The target is a HEPN domain-containing protein from Psychrobacter, possibly just one domain of the full protein.

Target sequence: MPVSIDDIYEQKTQIEANSFKPKEAYNRLLISRGYYASFSYACEIVNNKKHGINLIKKDKYRSYGSHECYYESLMQCNDDRLTEVGTKLKKYHSLRKKADYKLKKHVTDADLDLANQYLEECKELMDVFVNGKSNPSLTLNTSTITTA

Its binding site spans helices and loops, mixing aromatic and aliphatic side chains with positively charged arginines and lysines. The starting design is a minibinder of 64 residues.

Starting sequence: MELFELAFQFIELYKATGMSKETFREIVKEYMDYLVEQGLYFIDEDDFEEYMEGMEEEIEEDEQ

This is the structural model for those sequences.
């Protein structure tokens, strides 16, 4: 991909700082670019083999699309932060489809507010996962943590 | 240009030229593939079909 993930997040921020389109088009553009930034970040996490996330493959009898493969993979992984990202991306994907493809629907300020909420929440969770990843080295023992 | 505004430009192209629906689909597909190549969008086959569906609905409504 010639465009970096950081570039996509920055693009959304730049668009948001400038109200240069009719309100409907502005809302749609922000939802679309925010989703793409969030989705691209999630794809980088899933595709990085060090995280051990099994990417769900397309299955002709389930009709999963490429987006669904990624956020469904997150929802099934063994990290609460990433499962929450997957859940939020699924909802964000629906808003993005409305913004990009549903020409007859109205994309409201409330839709944009919800999309922005998903964007910020997903970014925070993904940042925490990437920066706060535990060391997978050998703390393997048969005893469980007995704190609390 | 975002996909929403672009869709109306494609619709206008379709109306202005009298091209077949098959040719229209091919032209849109080529441009969507270009957007993916540039890293501007992640557009899979399902996304492409939804994009076509939205434009076709608009075209059919205008023909009434």
């Amino acid at each position: 991909m010639p465009v970096s993930i950081d570039d996509i997040y920055e693009q959304k921020t730049q668009i948001e700082a400038n109200s240069f389109k009719p309100k409907e088009a502005y809302n749609r553009l922000l939802i679309s670019r925010g989703y793409y930034a969030s989705f691209s970040y999630a794809c980088e996490i899933v595709n990085n083999k060090k995280h051990g996330i099994n990417l769900i493959k397309k299955d002709k009898y389930r009709s999963y699309g490429s987006h669904e493969c990624y956020y469904e993979s997150l929802m099934q992984c063994n990290d609460d932060r990433l499962t929450e990202v997957g859940t939020k991306l699924k909802k964000y994907h629906s808003l993005r489809k409305k913004a990009d493809y549903k020409l007859k629907k109205h994309v409201t300020d409330a839709d944009l507010d919800l999309a922005n909420q998903y964007l910020e929440e997903c970014k925070e969770l993904m940042d925490v996962f990437v920066n706060g990843k535990s060391n997978p080295s050998l703390t393997l023992n048969t005893s469980t943590i007995t704190t609390a | 240009m975002e996909l929403f505004e672009l869709a109306f430009q494609f619709i206008e192209l379709y109306k202005a030229t009298g091209m077949s629906k098959e040719t229209f689909r091919e032209i849109v597909k080529e441009y969507m593939d270009y957007l993916v190549e540039q890293g501007l969008y992640f557009i899979d086959e399902d996304d492409f079909e939804e994009y076509m569906e939205g434009m076709e609905e608009e075209i059919e409504e205008d023909e009434q």

The binder's first helix lies against target L103, a loop reaches target Y36 and H67, and the third helix runs past target Y101 and K104. Target residues are always labelled as such; all others belong to the binder. Every structure and change in binding here is computed, not measured. Each variant is built from and compared with the current lead, the best design so far.

## Y41R and D44E

Q: In the binder's loop, Y41 only grazes target S32, R33 and Y36, while D44 rests on target S66 and hydrogen-bonds to its backbone. What do Y41R and D44E do?

A: The predicted effect is negative, and the starting design stays. No reliable pose emerges, but arginine may be repelled by target R33, and glutamate may be too long for the backbone hydrogen bond.

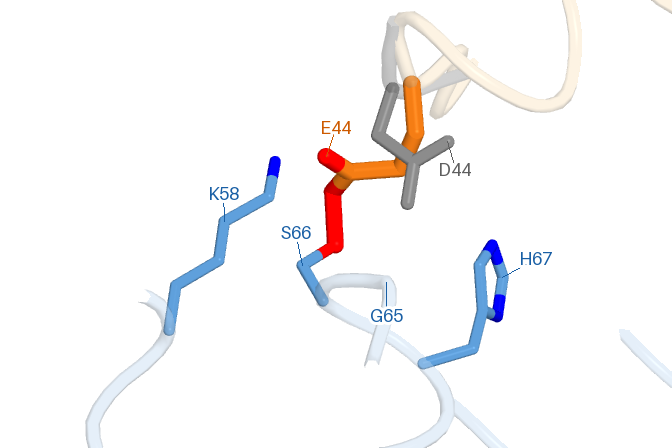
D44E beside target G65, S66 and H67, with the old side chain gray, the new one orange and target residues blue. The close-ups each come from a single predicted structure, whose polar contacts are dashed; a bond that most other predictions lack is treated as absent in the text.

## Y41I and D47Y

Q: D47, in the third helix, forms a salt bridge with target R96, hydrogen-bonds to target H67 and touches target Y101. How does D47Y fare alongside Y41I at the lightly engaged loop position?

A: The pair has a negative predicted effect and is dropped. Its contacts are uncertain, though tyrosine lacks the charge that the salt bridge needs.

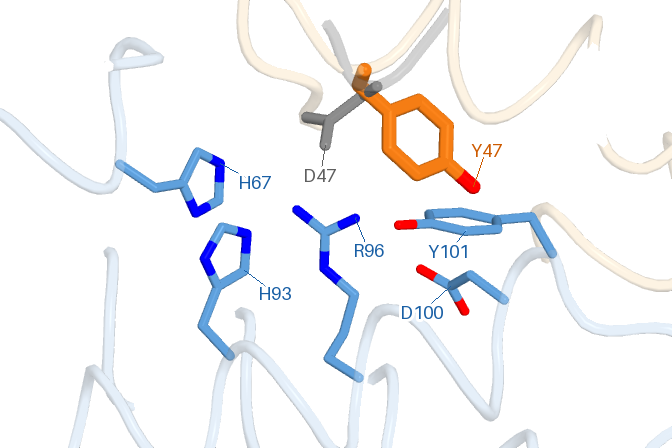
D47Y among target H67, R96 and Y101.

## Y41D and E50Q

Q: In the third helix, E50 lies against target K97 and Y101 and forms salt bridges with target K97 and K102. What if E50Q neutralizes it while Y41D adds an acid to the loop?

A: The predicted effect is strongly positive, making this the current lead. D41 forms salt bridges with target R33 and R96, despite sitting near the like charge of target D100. Q50 keeps target Y101 and hydrogen-bonds to target K102, while F42 and D44 gain hydrogen bonds to target R96 and H67, respectively. Placing an acid between arginines is a plausible explanation, although neither mutation is tested alone.

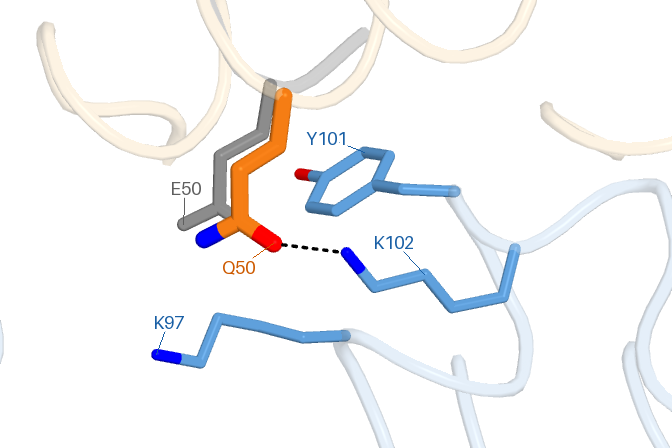
E50Q with target K97, Y101 and K102.

## E2Y, L3Y, D47Y and Y51H

Q: Near the binder's N-terminus, E2 touches target L29 and L3 touches target D100. D47 pairs with target R96, and Y51, a helical turn later, leans on target Y101. What follows from E2Y, L3Y, D47Y and Y51H?

A: A large negative predicted effect rules the set out. The binder cannot be placed with confidence; losing the D47 charge is one suspect among several.

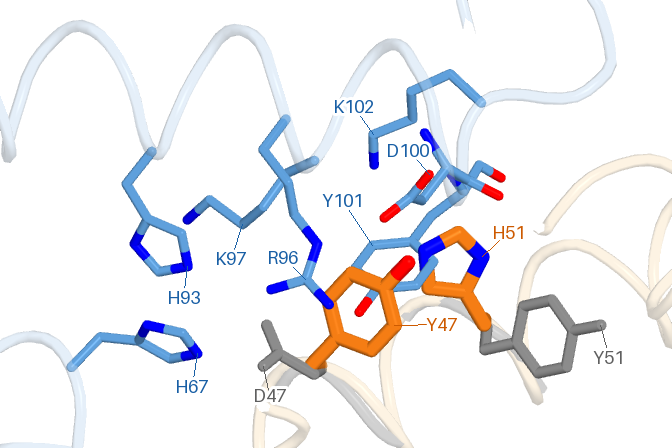
D47Y and Y51H, overlaid on the earlier design's pose, near target H67, R96 and Y101.

## E45P and E61N

Q: At opposite ends of the third helix, E45 has no steady target contact and E61 forms a salt bridge with target K104. How do E45P and E61N perform?

A: Their predicted effect is strongly negative, so neither is kept. The bound structure is unclear, but asparagine gives up the charge pair, and proline may distort the backbone next to the binding loop.

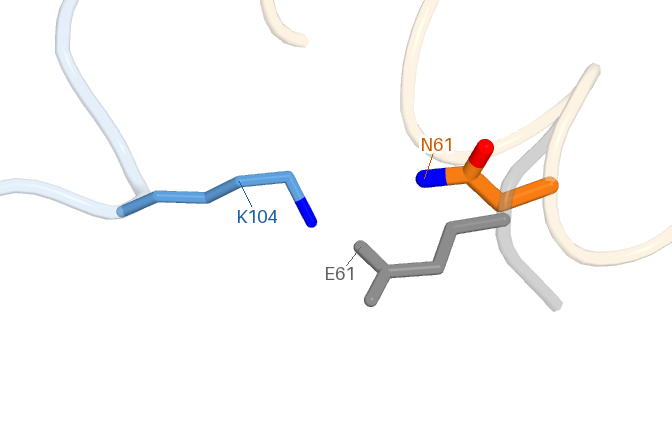
E61N near target K104, overlaid on the earlier design's pose.

## L40Y and G54Y

Q: The loop's L40 hydrogen-bonds through its backbone to target R33, and G54 in the third helix brushes target Y101 and L103. What happens with L40Y and G54Y?

A: The current lead stays, as the predicted effect is sharply negative. Tyrosine may not fit where glycine sits, though there is no dependable pose to confirm crowding.

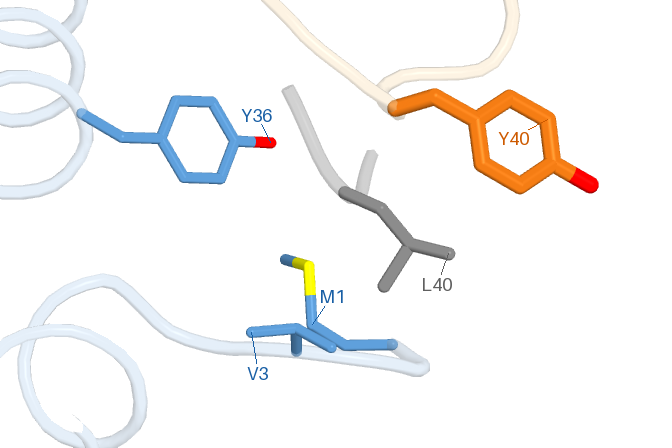
L40Y with target M1, V3 and Y36.

## E2D, G39Y, D41M and M55L

Q: E2 touches target L29, the G39 backbone hydrogen-bonds to target Y36, D41 bridges target R33 and R96, and M55 in the third helix skims target L103. What comes of E2D, G39Y, D41M and M55L?

A: The predicted effect is large and negative, and the variant is set aside. Its placement is unresolved. Methionine cannot form salt bridges, and replacing glycine may also strain the loop.

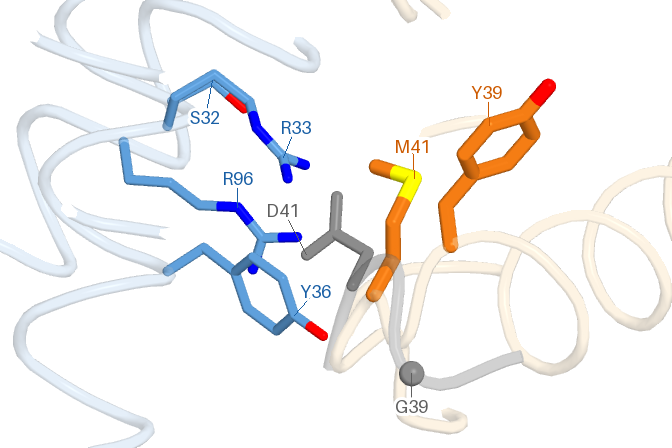
D41M and G39Y near target R33, Y36 and R96.

## D41W and D46E

Q: In the current lead, D46 in the third helix pairs with target K97, while D41 pairs with target R33 and R96. How do D41W and D46E change things?

A: They have a strongly negative predicted effect and are not adopted. No trustworthy pose is available, but a bulky, neutral tryptophan seems a poor substitute for an acid between arginines.

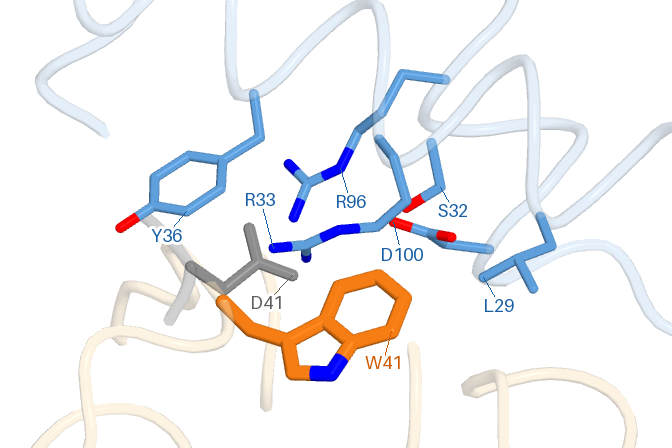
D41W among target R33, Y36, R96 and D100.

## F8N and E58D

Q: F8 in the first helix rests on target L103, and E58 in the third hardly reaches target K104. What is the result of F8N and E58D?

A: The predicted effect is heavily negative, leaving the current lead in place. D58 now lies against target K104, but N8 has no steady target contact. A polar asparagine may disrupt hydrophobic packing, at the interface or within the binder, though D58 could share the blame.

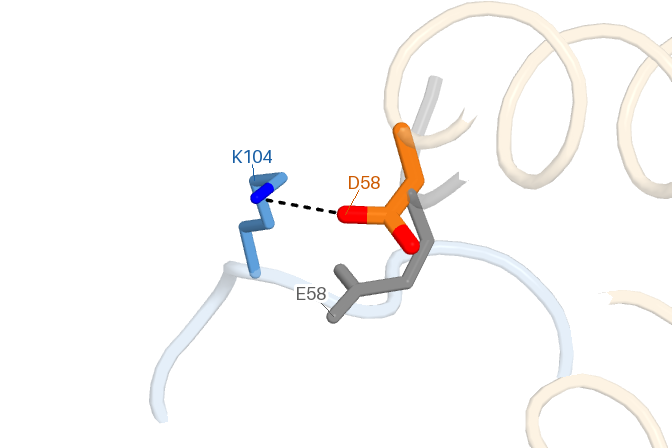
E58D beside target K104.

## D46E and E58V

Q: D46 has its salt bridge to target K97, and E58 only a glancing contact with target K104. What do D46E and E58V do together?

A: Their predicted effect is positive, and both join the current lead. V58 sits against target L103 and K104, and D47 gains a hydrogen bond to target Y101. Meanwhile, E46 loses the salt bridge and lies near the like-charged target E68, D44 loses target H67, and Q50 loses its bond to target K102. Valine's nonpolar packing may outweigh these losses.

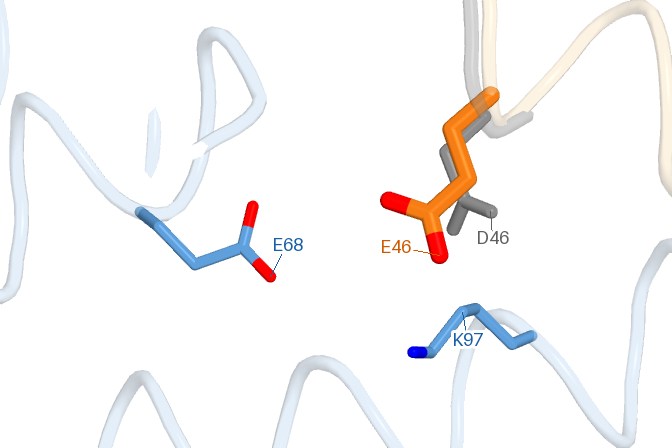
D46E with target E68 and K97.

## F4L, F42V, D44R and E61Q

Q: F4 in the first helix contacts target R28 and L103, and the loop's F42 nestles among target Y36, F39, S66 and H67. D44 bonds to target S66, and E61 pairs with target K104. How do F4L, F42V, D44R and E61Q fare?

A: The predicted effect is strongly negative, and none is retained. No clear binding arrangement emerges. Shrinking both aromatic residues while removing both acids probably weakens several anchors at once.

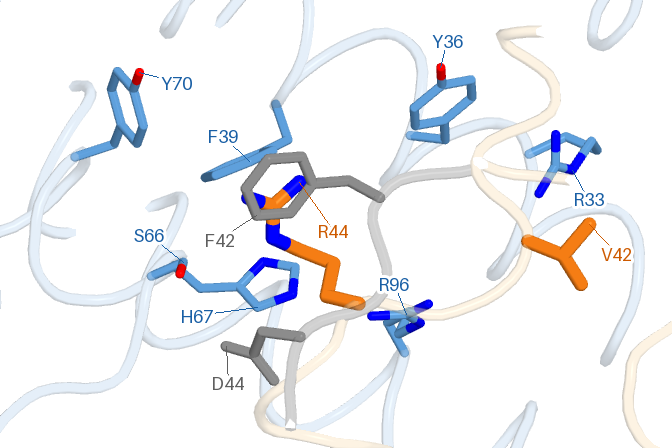
F42V and D44R, overlaid on the earlier design's pose, near target Y36, F39, S66 and H67.

## L3Y and E46L

Q: L3 in the first helix touches target D100, and E46 sits near another acid, target E68. What about L3Y and E46L?

A: The predicted effect is roughly neutral, so the current lead stands. Y3 still touches target D100, L46 grazes target G65 and E68, and D41 gains contact with target Y36. Removing the like-charge pairing brings no evident net benefit, suggesting that it costs little.

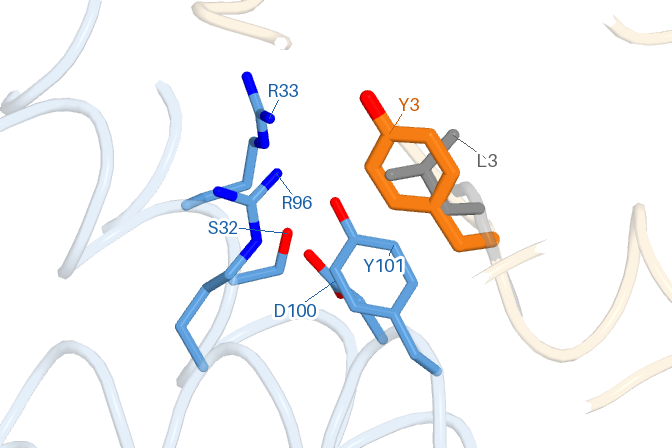
L3Y near target R33, D100 and Y101.

## D47G and V58L

Q: D47 pairs with target R96 and hydrogen-bonds to target H67 and Y101, while V58 covers target L103 and K104. Where do D47G and V58L take the design?

A: The predicted effect is negative, and both are discarded. L58 keeps valine's partners, but G47 scarcely reaches target Y101, and F8 loses target L103. Although D44 regains target H67 and E46 pairs with target K97, these contacts probably cannot replace the D47 network.

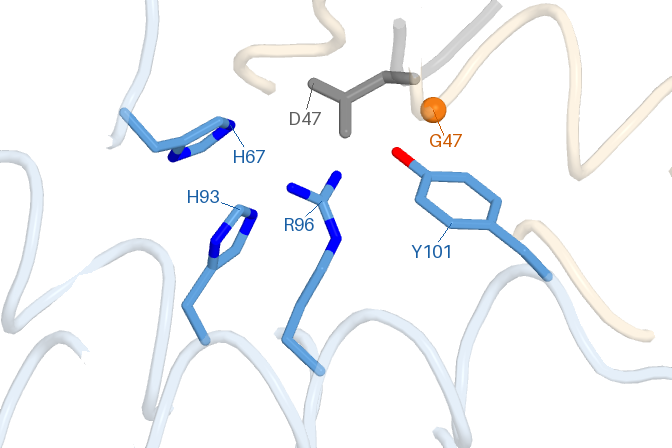
D47G among target H67, R96 and Y101.

## D47F and V58K

Q: With D47 bonded to target H67, R96 and Y101, and V58 against target L103 and K104, what do D47F and V58K bring?

A: They bring a large negative predicted effect and go no further. The pose is uncertain, but phenylalanine cannot make aspartate's polar bonds, and lysine may repel target K104.

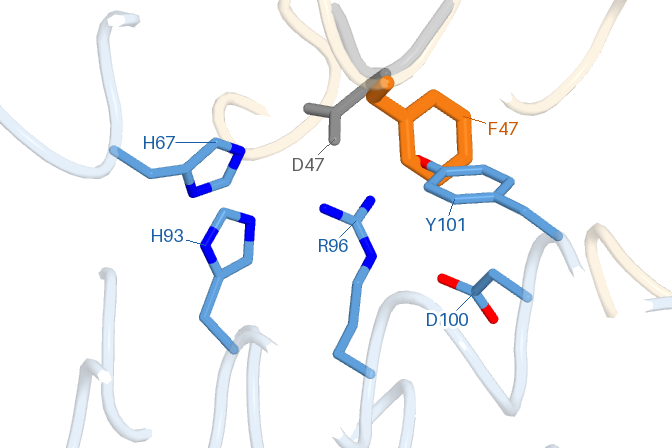
D47F, overlaid on the earlier design's pose, with target H67, R96 and Y101.

## F8A and D44H

Q: F8 leans on target L103, and D44 hydrogen-bonds to the backbone of target S66. How does the design respond to F8A and D44H?

A: With a strongly negative predicted effect, this variant is also dropped. Its contacts cannot be assigned reliably. Alanine removes hydrophobic bulk, and histidine may fit poorly where the small aspartate meets the target backbone.

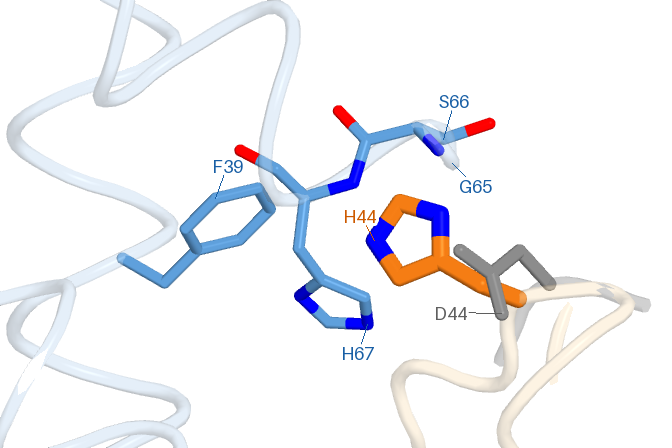
D44H, overlaid on the earlier design's pose, beside target G65, S66 and H67.

## L6R, F8L, K29R and Q50E

Q: L6 and K29, in the binder's first and second helices, have no steady target contacts. F8 touches target L103 and Q50 touches target Y101. What happens with L6R, F8L, K29R and Q50E?

A: The predicted effect is positive, and all four enter the current lead. R6, L8 and R29 make no steady target contact, E50 stays on target Y101, and L3 now touches that tyrosine too. These contacts do not readily explain the gain. Restoring E50 does suggest that Y41D mattered more in their earlier pairing.

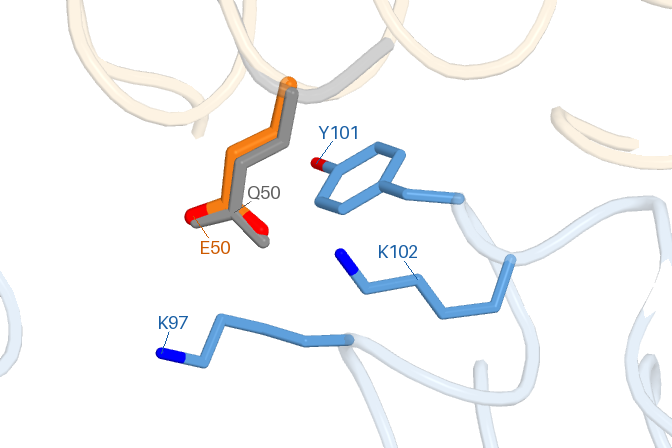
Q50E with target K97, Y101 and K102.

## F10L, D41Y, F42M and D47E

Q: F10 in the first helix has no steady target contact. D41 bridges target R33 and R96, D47 engages target H67, R96 and Y101, and F42 sits among target Y36, F39, S66, H67 and Y70. What do F10L, D41Y, F42M and D47E do?

A: The predicted effect is strongly negative, so the current lead is unchanged. Y41 trades the salt bridges for hydrogen bonds to target R33 and Y36, and M42 loses target Y36. E47 keeps target R96 and Y101 but bonds to target H93 in place of H67, while L10 remains unengaged. Lost charge pairing and reduced aromatic packing are the likely costs.

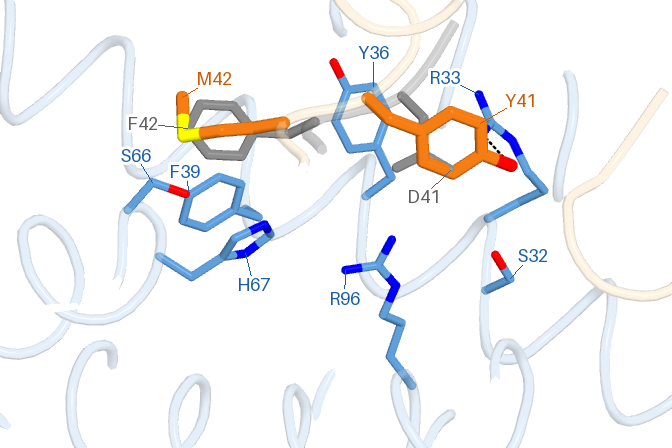
F42M and D41Y among target R33, Y36, F39, H67 and R96.

## What this target wants

The best design overall carries L6R, F8L, K29R, Y41D, D46E and E58V. Their combined predicted effect relative to the start is strongly positive, and the interface is modelled with confidence.

Final sequence: MELFERALQFIELYKATGMSKETFREIVREYMDYLVEQGLDFIDEEDFEEYMEGMEEVIEEDEQ

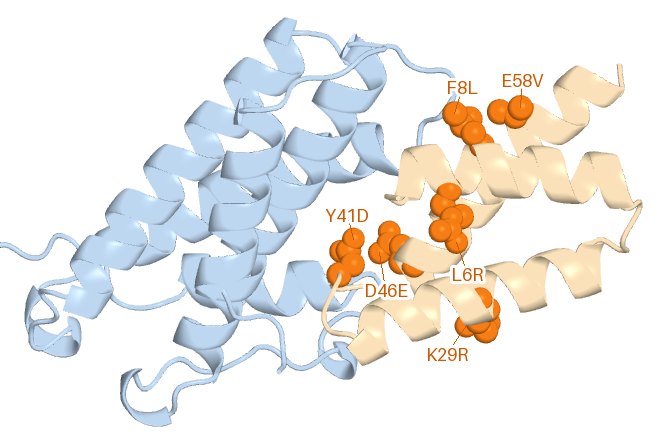
The final complex, with the target pale blue, the binder pale orange and side chains that differ from the start as orange spheres.

The predictions favor short acids at the center of the interface: D41 between target R33 and R96, D47 engaging target H67, R96 and Y101, and D44 at the backbone of target S66. Beside them, the aromatic F42 fits against target Y36, F39 and Y70.

The favored design also covers target Y101 with L3 and Y51, and target L103 with the nonpolar F4, A7 and V58, while the acidic E61 pairs with target K104. G39 and L40 contribute backbone hydrogen bonds. Positions 3, 46 and 50 appear more tolerant, and position 8 seems to suit a sizeable hydrophobic residue even without direct target contact.

The predictions argue against replacing D41, D44 or D47, shrinking F42, removing the E61 charge, or putting bulky rings at G39 and G54. Because every variant combines mutations, these preferences are inferences, best supported at positions 41 and 47, where several different replacements point the same way.